# Side-chain changes in an antibody Fv designed against TusB

The target is tRNA 5-methylaminomethyl-2-thiouridine synthase TusB: MLHIIKSEAGFQQAKTYLKKGDDVLFVESACYLAMSVDTTQEWQCYFLEQDMDARGLVTEGRKSLQVTDFKGFVELTERHIASTTWD

The starting Fv, numbered sequentially along each chain: VH: QVQLVQSGAEVKKPGSSVKVSCKASGYTFTDYRINWVRQAPGQGLEYLGIITPKYDRTNYNEKFKGRVTITADKSTSTAYMELSSLRSEDTAVYYCARQPLFYTSDSTYENVWGQGTMVTVSS VL: DVVMTQSPLSLPVTLGQPASISCRSSQSLEELPGYAYFYWFQQRPGQSPRRLIYQISNRASGVPDRFSGSGSGTDFTLKISRVEAEDVGVYYCMQQHGYQFTFGQGTKLEIK

This is the structural model for those sequences.
Amino acid sequence: MLHIIKSEAGFQQAKTYLKKGDDVLFVESACYLAMSVDTTQEWQCYFLEQDMDARGLVTEGRKSLQVTDFKGFVELTERHIASTTWD
Amino acid sequence: QVQLVQSGAEVKKPGSSVKVSCKASGYTFTDYRINWVRQAPGQGLEYLGIITPKYDRTNYNEKFKGRVTITADKSTSTAYMELSSLRSEDTAVYYCARQPLFYTSDSTYENVWGQGTMVTVSS
Amino acid sequence: DVVMTQSPLSLPVTLGQPASISCRSSQSLEELPGYAYFYWFQQRPGQSPRRLIYQISNRASGVPDRFSGSGSGTDFTLKISRVEAEDVGVYYCMQQHGYQFTFGQGTKLEIK
């Protein structure tokens, strides 16, 4: 399943539903979670490049973070039967 | 061999403009942002603005809004900072410094600054 | 408008002794609880500034482990466990929020 996270509050709600094999895409203000998110989980996390850049976010020292563009976003939606948005 | 090489010292009259260049080498220019910072003699550091060459986006310190213009030429990997309506208090060393756009997990890179450009504004 | 205030402005230290520099902001710098784009820079005499610490406590590449950063909210500290002769210079804190960057006024470290 693809989880699209739009805010920190949305992520807090989503965390208990994340499972092995899920992809998590952080967009909008949820991109601030690039500073803190644990990337060693069984699910993969991605950050939308345009929203990262709009906020001046820097990912230095954040190993295994994946930043993706709109093409990558479309690819994530195509890889999953269902997606859920959390705000 | 990552380098930011700035243009030479300048002496300017009040009311004129100055344009400082910052030529980047040893890395992919569009993977980084370029900050501009100045330091008046005996004073601290002051931020002027930043350019993101990948998106051709600039952002300025509000204190300098209307007087500072930052540009980049991707074909020459060079950033420029122009300060207009110069005053004696604009006498300073002007630095460029790079900032990562984003960072891969395997990158060990340095925060790199140019050597500085002395701009003297005197009558 | 964020104001960054360093203390002390002048710091004479005996070689081999510890040093501590404080930086206080006019408002919380945390983008998330426990996380801020907060930096320490060193400027040796006659040189360009050099980054020491990023994101409160992470040492930049090539920075000796005698340098450490800590803090949260509005109060941040740079510590040098044992001052060496090469540590002479001016130390600046800096915060980043989006594309706005604010420096502290600087702390001059000298060997007495």

All structures and binding outcomes here are computed predictions, not experimental measurements.

## Around target Met35 and Glu60

Step 1 makes heavy-chain Tyr103→Met + light-chain Leu32→Phe. Tyr103 rests against target Thr59 and Glu60, with a backbone hydrogen bond to Thr59, while Leu32 meets target Tyr32 and Leu33. The pair is predicted to impair binding, so the starting Fv remains the working design. Methionine keeps only Glu60, and phenylalanine exchanges Leu33 for target Met35. Losing Thr59 may matter, but either change could be responsible.

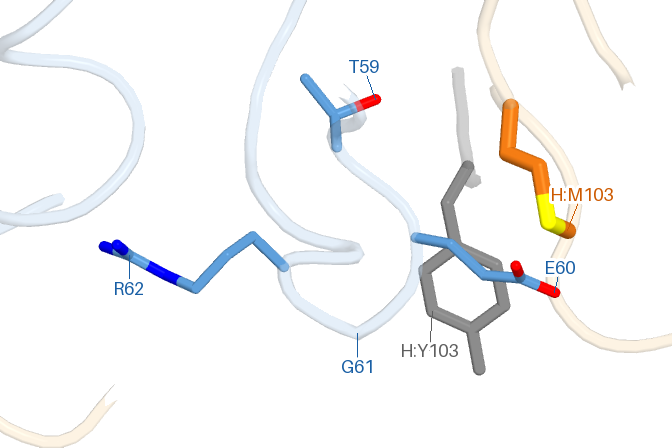
Heavy-chain Tyr103→Met beside target Thr59 and Glu60, with the old side chain gray, the new one orange and target residues blue. In every panel, a dashed line is a polar contact in that particular model; only those that persist from model to model count as bonds in the text.

Step 2 tries heavy-chain Pro100→Asp + Ser105→His. The proline grazes target Val58, and the serine grazes target Lys63 and Ser64. Predicted affinity is essentially unchanged, and neither change is kept. Both replacements remain on the fringe of the interface, which may explain the indifference.

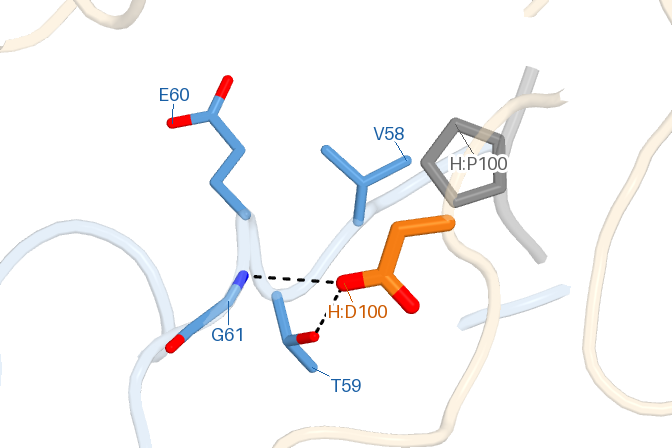
Heavy-chain Pro100→Asp near target Val58 and Glu60.

Step 3, light-chain Tyr35→Phe, removes the hydroxyl from a ring lying against target Met35 and Ser36. The variant scores below the working design and is dropped. Phenylalanine retains Met35 but loses Ser36, suggesting that the polar tip helps seat the ring.

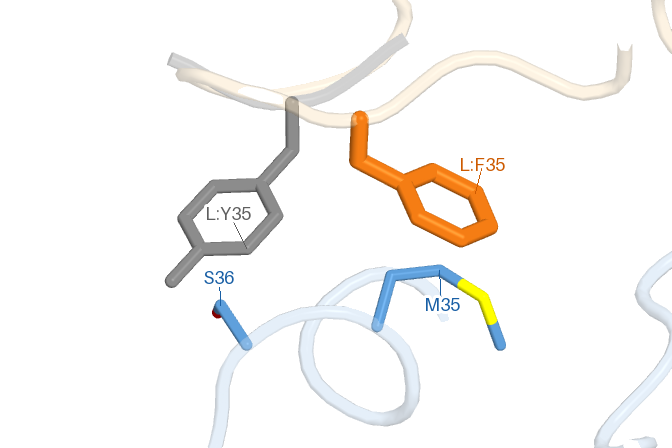
Light-chain Tyr35→Phe with target Met35 and Ser36.

## Target Asp53 and its surroundings

Step 4 combines heavy-chain Arg33→His + light-chain His97→Val. Arg33 forms a salt bridge with target Asp53, whereas His97 has no stable contact. The predicted loss is large, and the pair is discarded. The variant cannot be placed reliably on the target. Histidine, shorter than arginine and mostly neutral, would be a poor partner for the aspartate, although the valine may also contribute.

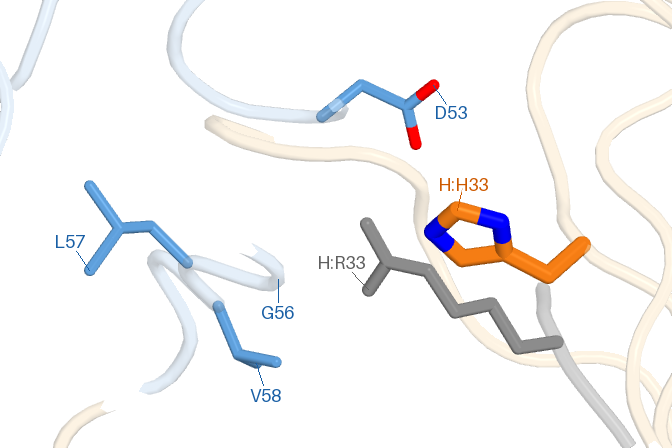
Heavy-chain Arg33→His near target Asp53, Gly56 and Leu57.

Step 5 makes heavy-chain Tyr55→Pro + light-chain Tyr54→Asn. Tyr55 hydrogen-bonds to target Glu49 and lies against both it and Asp53; Tyr54, in the framework, covers target Glu60 and Gly61. Predicted affinity is far lower, and both tyrosines stay. No dependable binding geometry emerges. Removing two broad rings probably costs packing, and proline may also distort CDR-H2.

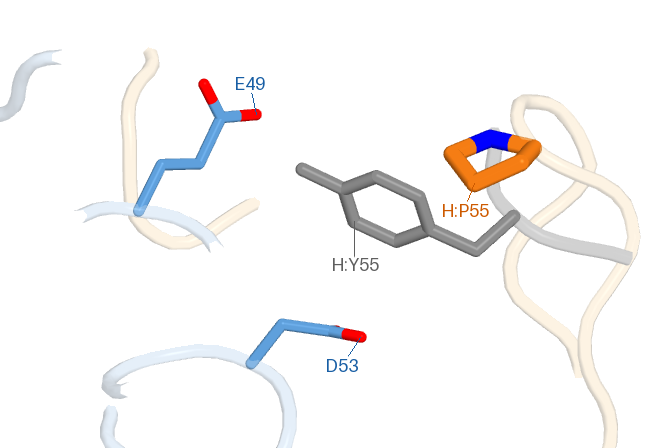
Heavy-chain Tyr55→Pro, overlaid on the earlier design's pose, with target Glu49 and Asp53.

Step 6 introduces light-chain Gln55→Leu + Tyr99→Gln. Gln55 only brushes target Glu60, while Tyr99 hydrogen-bonds to the side chain and backbone of target Asp53 and leans on Gly56. This variant scores far below the working design and is set aside. Its placement is too uncertain for contacts to be read, so the cause remains open.

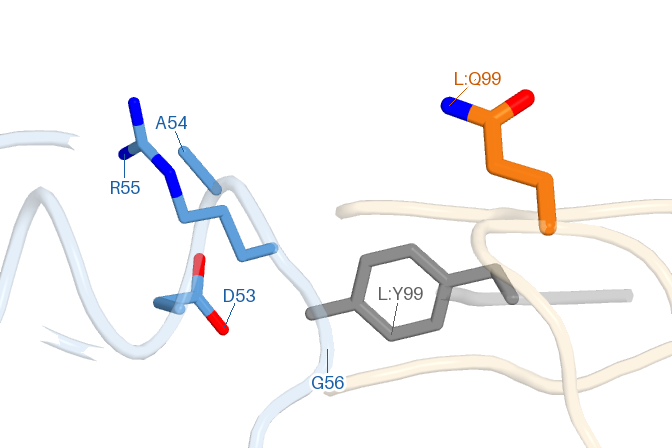
Light-chain Tyr99→Gln, overlaid on the earlier design's pose, with target Asp53 and Gly56.

Step 7 tries heavy-chain Tyr32→Phe + Thr52→Ser. Tyr32 has no persistent contact, and Thr52 just reaches target Asp53. The pair is predicted to improve binding and enters the working design. Phe32 still makes no stable contact, but Ser52 hydrogen-bonds to Asp53, and heavy-chain Arg33 gains a hydrogen bond to the backbone of target Leu57. Dropping threonine's methyl group may let the hydroxyl turn toward the carboxylate, though neither change is tested alone.

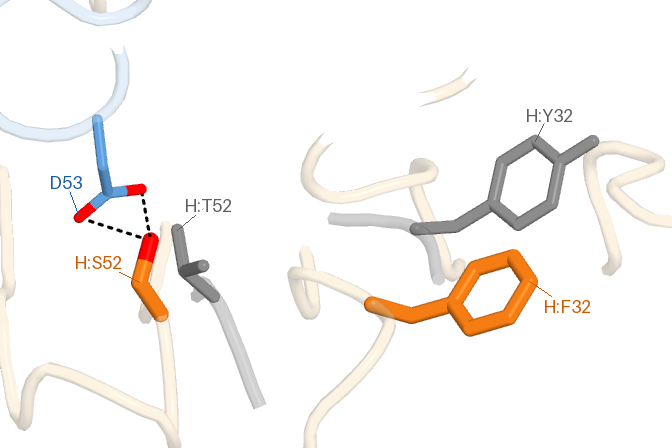
Heavy-chain Tyr32→Phe + Thr52→Ser with target Asp53.

## The CDR-H3 and CDR-L1 surfaces

Step 8 makes heavy-chain Phe102→Tyr + light-chain Tyr37→Phe. Phe102 sits among target Glu49, Met52, Asp53 and Val67; Tyr37 contacts target Met35 and Val58 and hydrogen-bonds to the latter's backbone. The variant scores about level with the working design and is not adopted. Tyr102 loses Met52 and Asp53, while Phe37 loses the hydrogen bond but adds packing against target Glu60. Gains and losses may offset each other.

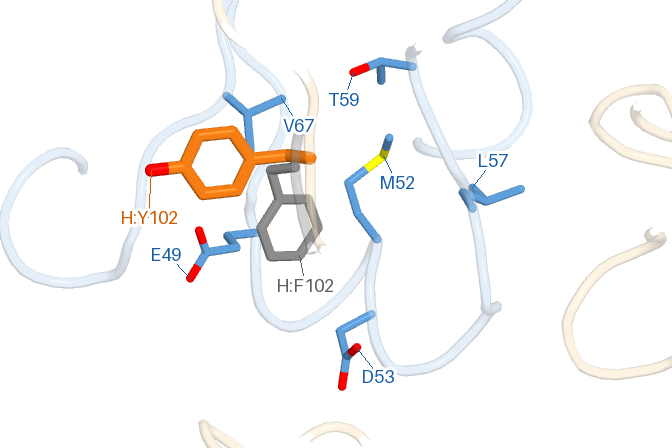
Heavy-chain Phe102→Tyr among target Glu49, Met52, Asp53 and Val67.

Step 9, light-chain Glu30→Val, alters a CDR-L1 residue with no stable target contact. The result is a predicted gain, and the change is carried forward. Valine has no stable contact either, so the contacts offer no explanation. Removing a negative charge may suit this acidic site, or valine may influence the loop's shape.

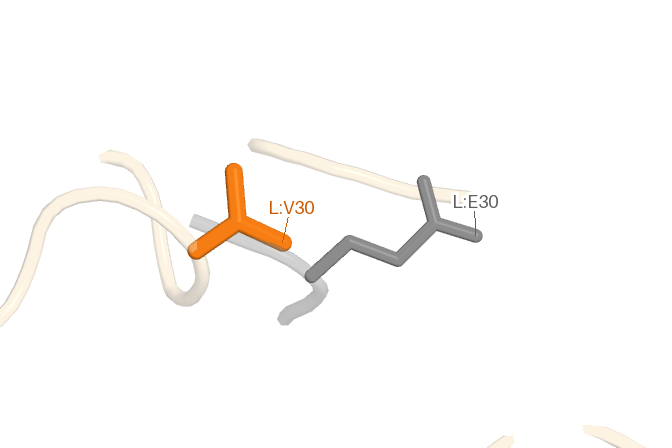
Light-chain Glu30→Val, with no target residue close enough to draw.

Step 10 combines heavy-chain Arg33→Asn + Phe102→Arg. Arg33 now engages target Asp53, Gly56 and the Leu57 backbone, while Phe102 touches target Glu49, Met52, Asp53 and Val67. The pair is predicted to impair binding severely and is rejected. The modelled complex is unreliable. Asparagine cannot form the salt bridge and arginine puts charge on a partly nonpolar patch, so both may contribute.

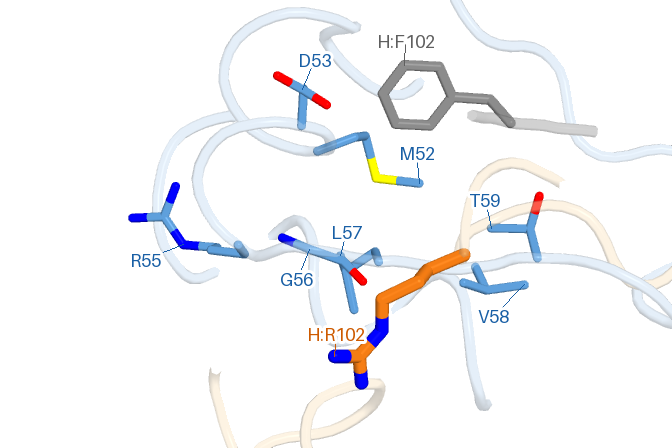
Heavy-chain Phe102→Arg, overlaid on the earlier design's pose, near target Met52, Asp53 and Leu57.

Step 11 introduces light-chain Tyr37→Ile + Tyr99→Leu. The first tyrosine meets target Met35 and Val58, the second target Asp53 and Gly56, and both form hydrogen bonds. Predicted affinity is much lower, leaving the working design as it was. Ile37 keeps only Val58 and Leu99 only Gly56, with no hydrogen bonds. Heavy-chain Phe102 also loses target Met52 and Asp53, suggesting a wider loosening.

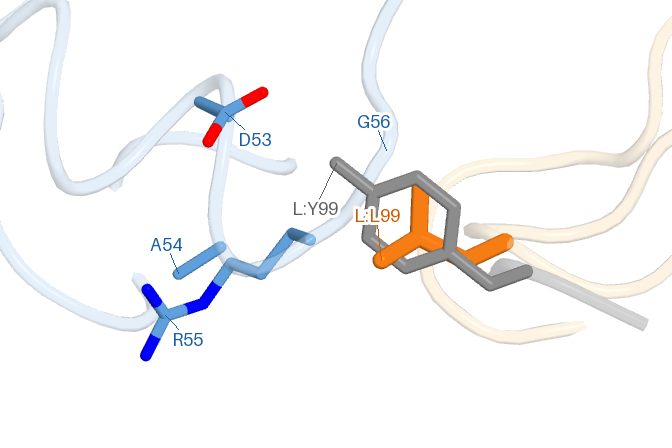
Light-chain Tyr99→Leu near target Asp53 and Gly56.

## Side chains facing target Glu49 and Asp53

Step 12 makes heavy-chain Tyr55→Asn. The tyrosine now spans target Glu49, Gln50 and Asp53, hydrogen-bonding to Glu49. A large predicted loss follows, and the change is dropped. Asparagine hydrogen-bonds to Asp53 but gives up the ring's packing and the Glu49 bond. A small polar group apparently cannot replace broad coverage of this helix.

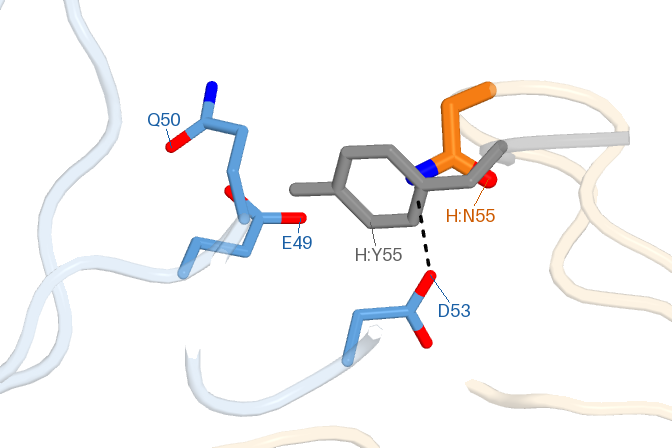
Heavy-chain Tyr55→Asn with target Glu49, Gln50 and Asp53.

Step 13, light-chain Tyr99→Asp, replaces the residue that hydrogen-bonds to target Asp53 and rests on it and Gly56. Predicted binding hardly moves, and tyrosine is retained. Aspartate merely skims Gly56, while heavy-chain Arg57 gains a hydrogen bond to the backbone of target Asp53. Despite its contacts, this tyrosine seems replaceable.

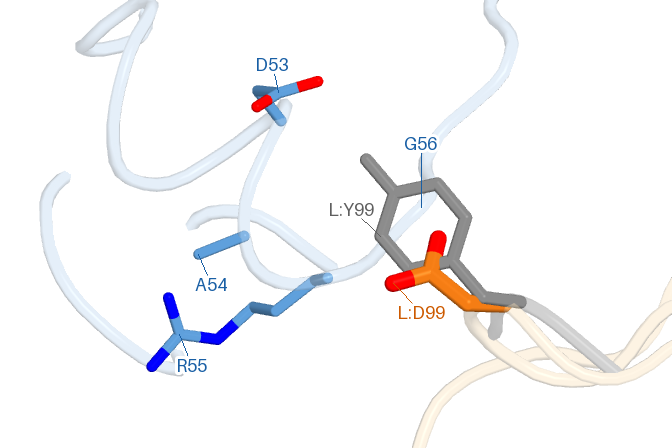
Light-chain Tyr99→Asp beside target Asp53 and Gly56.

Step 14 tries heavy-chain Phe102→Arg + light-chain Tyr54→Arg. Phe102 lies against target Glu49, Met52, Asp53 and Val67, and Tyr54 against target Glu60. The variant scores below the working design and is not kept. Arg102 forms a salt bridge with Glu49 and a hydrogen bond to the Val67 backbone but loses Met52 and Asp53; Arg54 pairs with Glu60. The new salt bridges may not repay the lost aromatic packing and the cost of stripping water from charged groups.

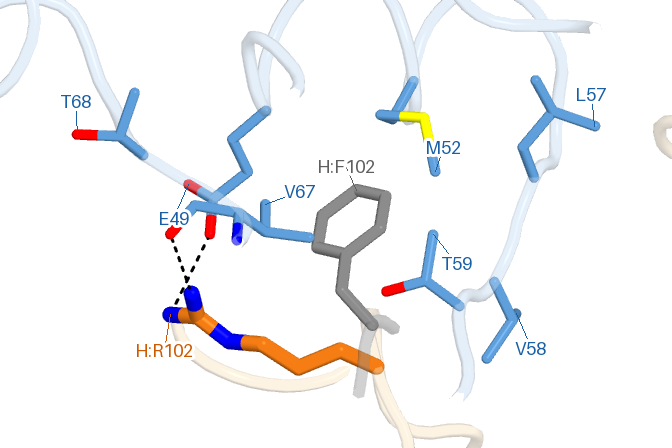
Heavy-chain Phe102→Arg among target Glu49, Met52 and Val67.

Step 15, heavy-chain Tyr55→Lys, again replaces the ring across target Glu49, Gln50 and Asp53. The change is predicted to impair binding greatly and is discarded. Despite its complementary charge, lysine makes only glancing contact with the two acids. Together with the asparagine result, this suggests that the position needs tyrosine's flat surface, perhaps with its hydroxyl.

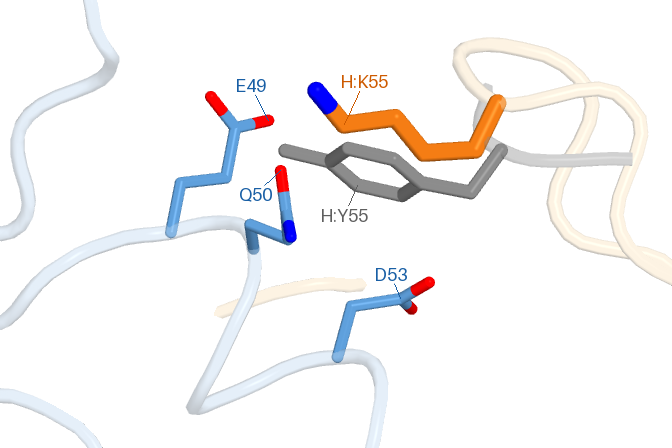
Heavy-chain Tyr55→Lys with target Glu49, Gln50 and Asp53.

## The light-chain loops

Step 16 makes light-chain Tyr35→Glu, where the ring rests on target Met35. Predicted affinity is lower, so tyrosine stays. Glutamate still touches Met35, but heavy-chain Phe102 loses target Met52 and Asp53. A carboxylate is probably a poorer neighbour for methionine, and phenylalanine's earlier result suggests that a ring alone is also insufficient.

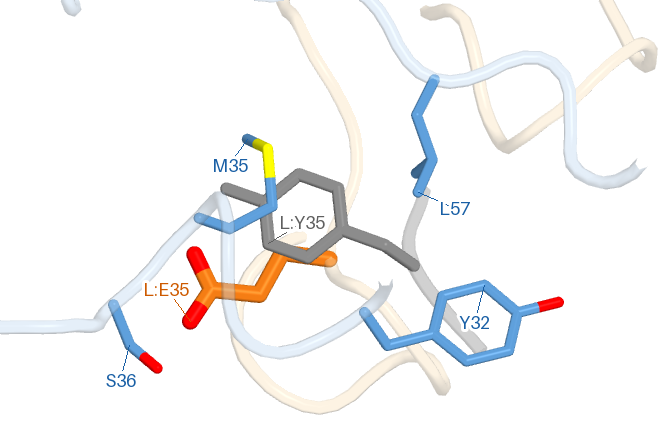
Light-chain Tyr35→Glu near target Tyr32, Met35 and Ser36.

Step 17 applies light-chain Tyr99→Leu alone, at the contact with target Asp53 and Gly56. There is no clear predicted gain or loss, and the change is not adopted. Leucine keeps Gly56 and loses Asp53. This tolerance implies that the large loss in step 11 comes from light-chain Tyr37→Ile, either alone or in combination with the leucine.

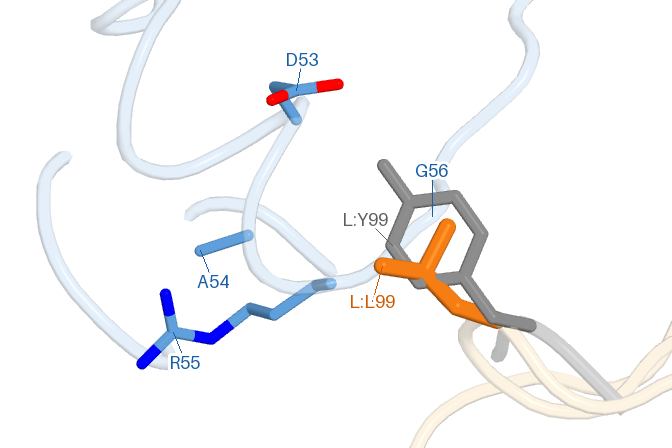
Light-chain Tyr99→Leu with target Asp53, Ala54, Arg55 and Gly56.

Step 18, light-chain Gly98→Gln, adds a side chain where glycine lightly touches target Arg55 and Gly56. The outcome is a predicted loss, and glycine remains. Glutamine hydrogen-bonds to target Tyr32 and lies against Arg55, but heavy-chain Tyr103 loses its packing with target Thr59. The added bulk may shift the Fv or strain a loop conformation suited to glycine.

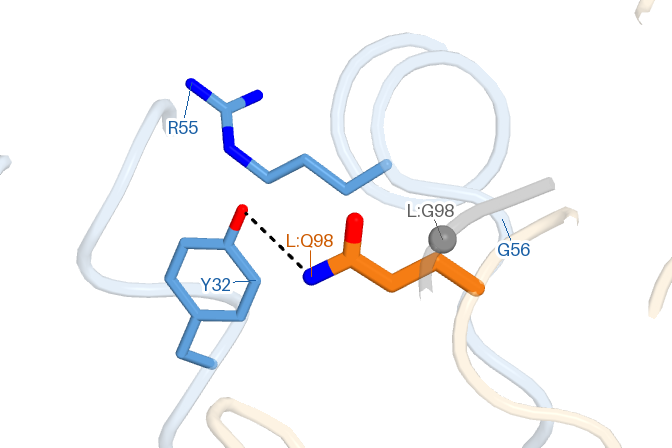
Light-chain Gly98→Gln with target Tyr32, Arg55 and Gly56.

## The whole interface

The best design carries heavy-chain Tyr32→Phe + Thr52→Ser and light-chain Glu30→Val. It scores far above the starting Fv, and its interface is predicted with moderate confidence.

Its sequence: VH: QVQLVQSGAEVKKPGSSVKVSCKASGYTFTDFRINWVRQAPGQGLEYLGIISPKYDRTNYNEKFKGRVTITADKSTSTAYMELSSLRSEDTAVYYCARQPLFYTSDSTYENVWGQGTMVTVSS VL: DVVMTQSPLSLPVTLGQPASISCRSSQSLVELPGYAYFYWFQQRPGQSPRRLIYQISNRASGVPDRFSGSGSGTDFTLKISRVEAEDVGVYYCMQQHGYQFTFGQGTKLEIK

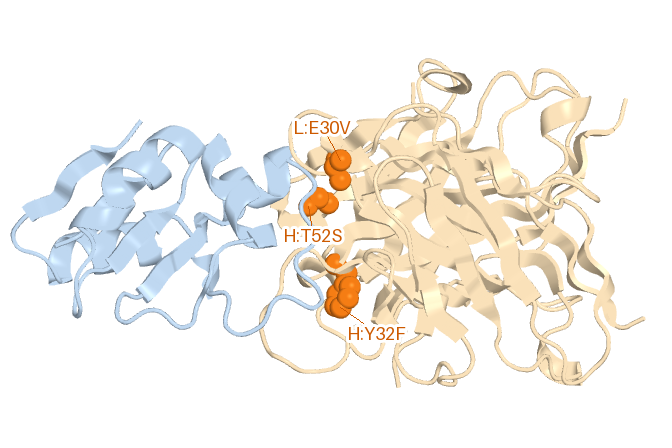
The final complex, with the target pale blue, the binder pale orange and side chains that differ from the start as orange spheres.

The predictions favor a binder that surrounds target Asp53 with positive charge and hydrogen-bond donors, here heavy-chain Arg33, Arg57 and Ser52. Heavy-chain Lys54 and light-chain Arg51 pair with target Glu49 and Glu60 respectively, although neither is varied. Aromatic packing is favored alongside these charges, most clearly tyrosine at heavy-chain 55 and also at light-chain 35. Paired changes suggest keeping rings at heavy-chain 102 and 103 and light-chain 37 and 54.

In the light chain, the predictions also prefer valine to glutamate at 30 and glycine to glutamine at 98, while 99 tolerates leucine or aspartate. They argue against trading the other contacting rings for smaller or charged residues, even when a new hydrogen bond or salt bridge appears, and, on the evidence of paired changes, against replacing heavy-chain Arg33.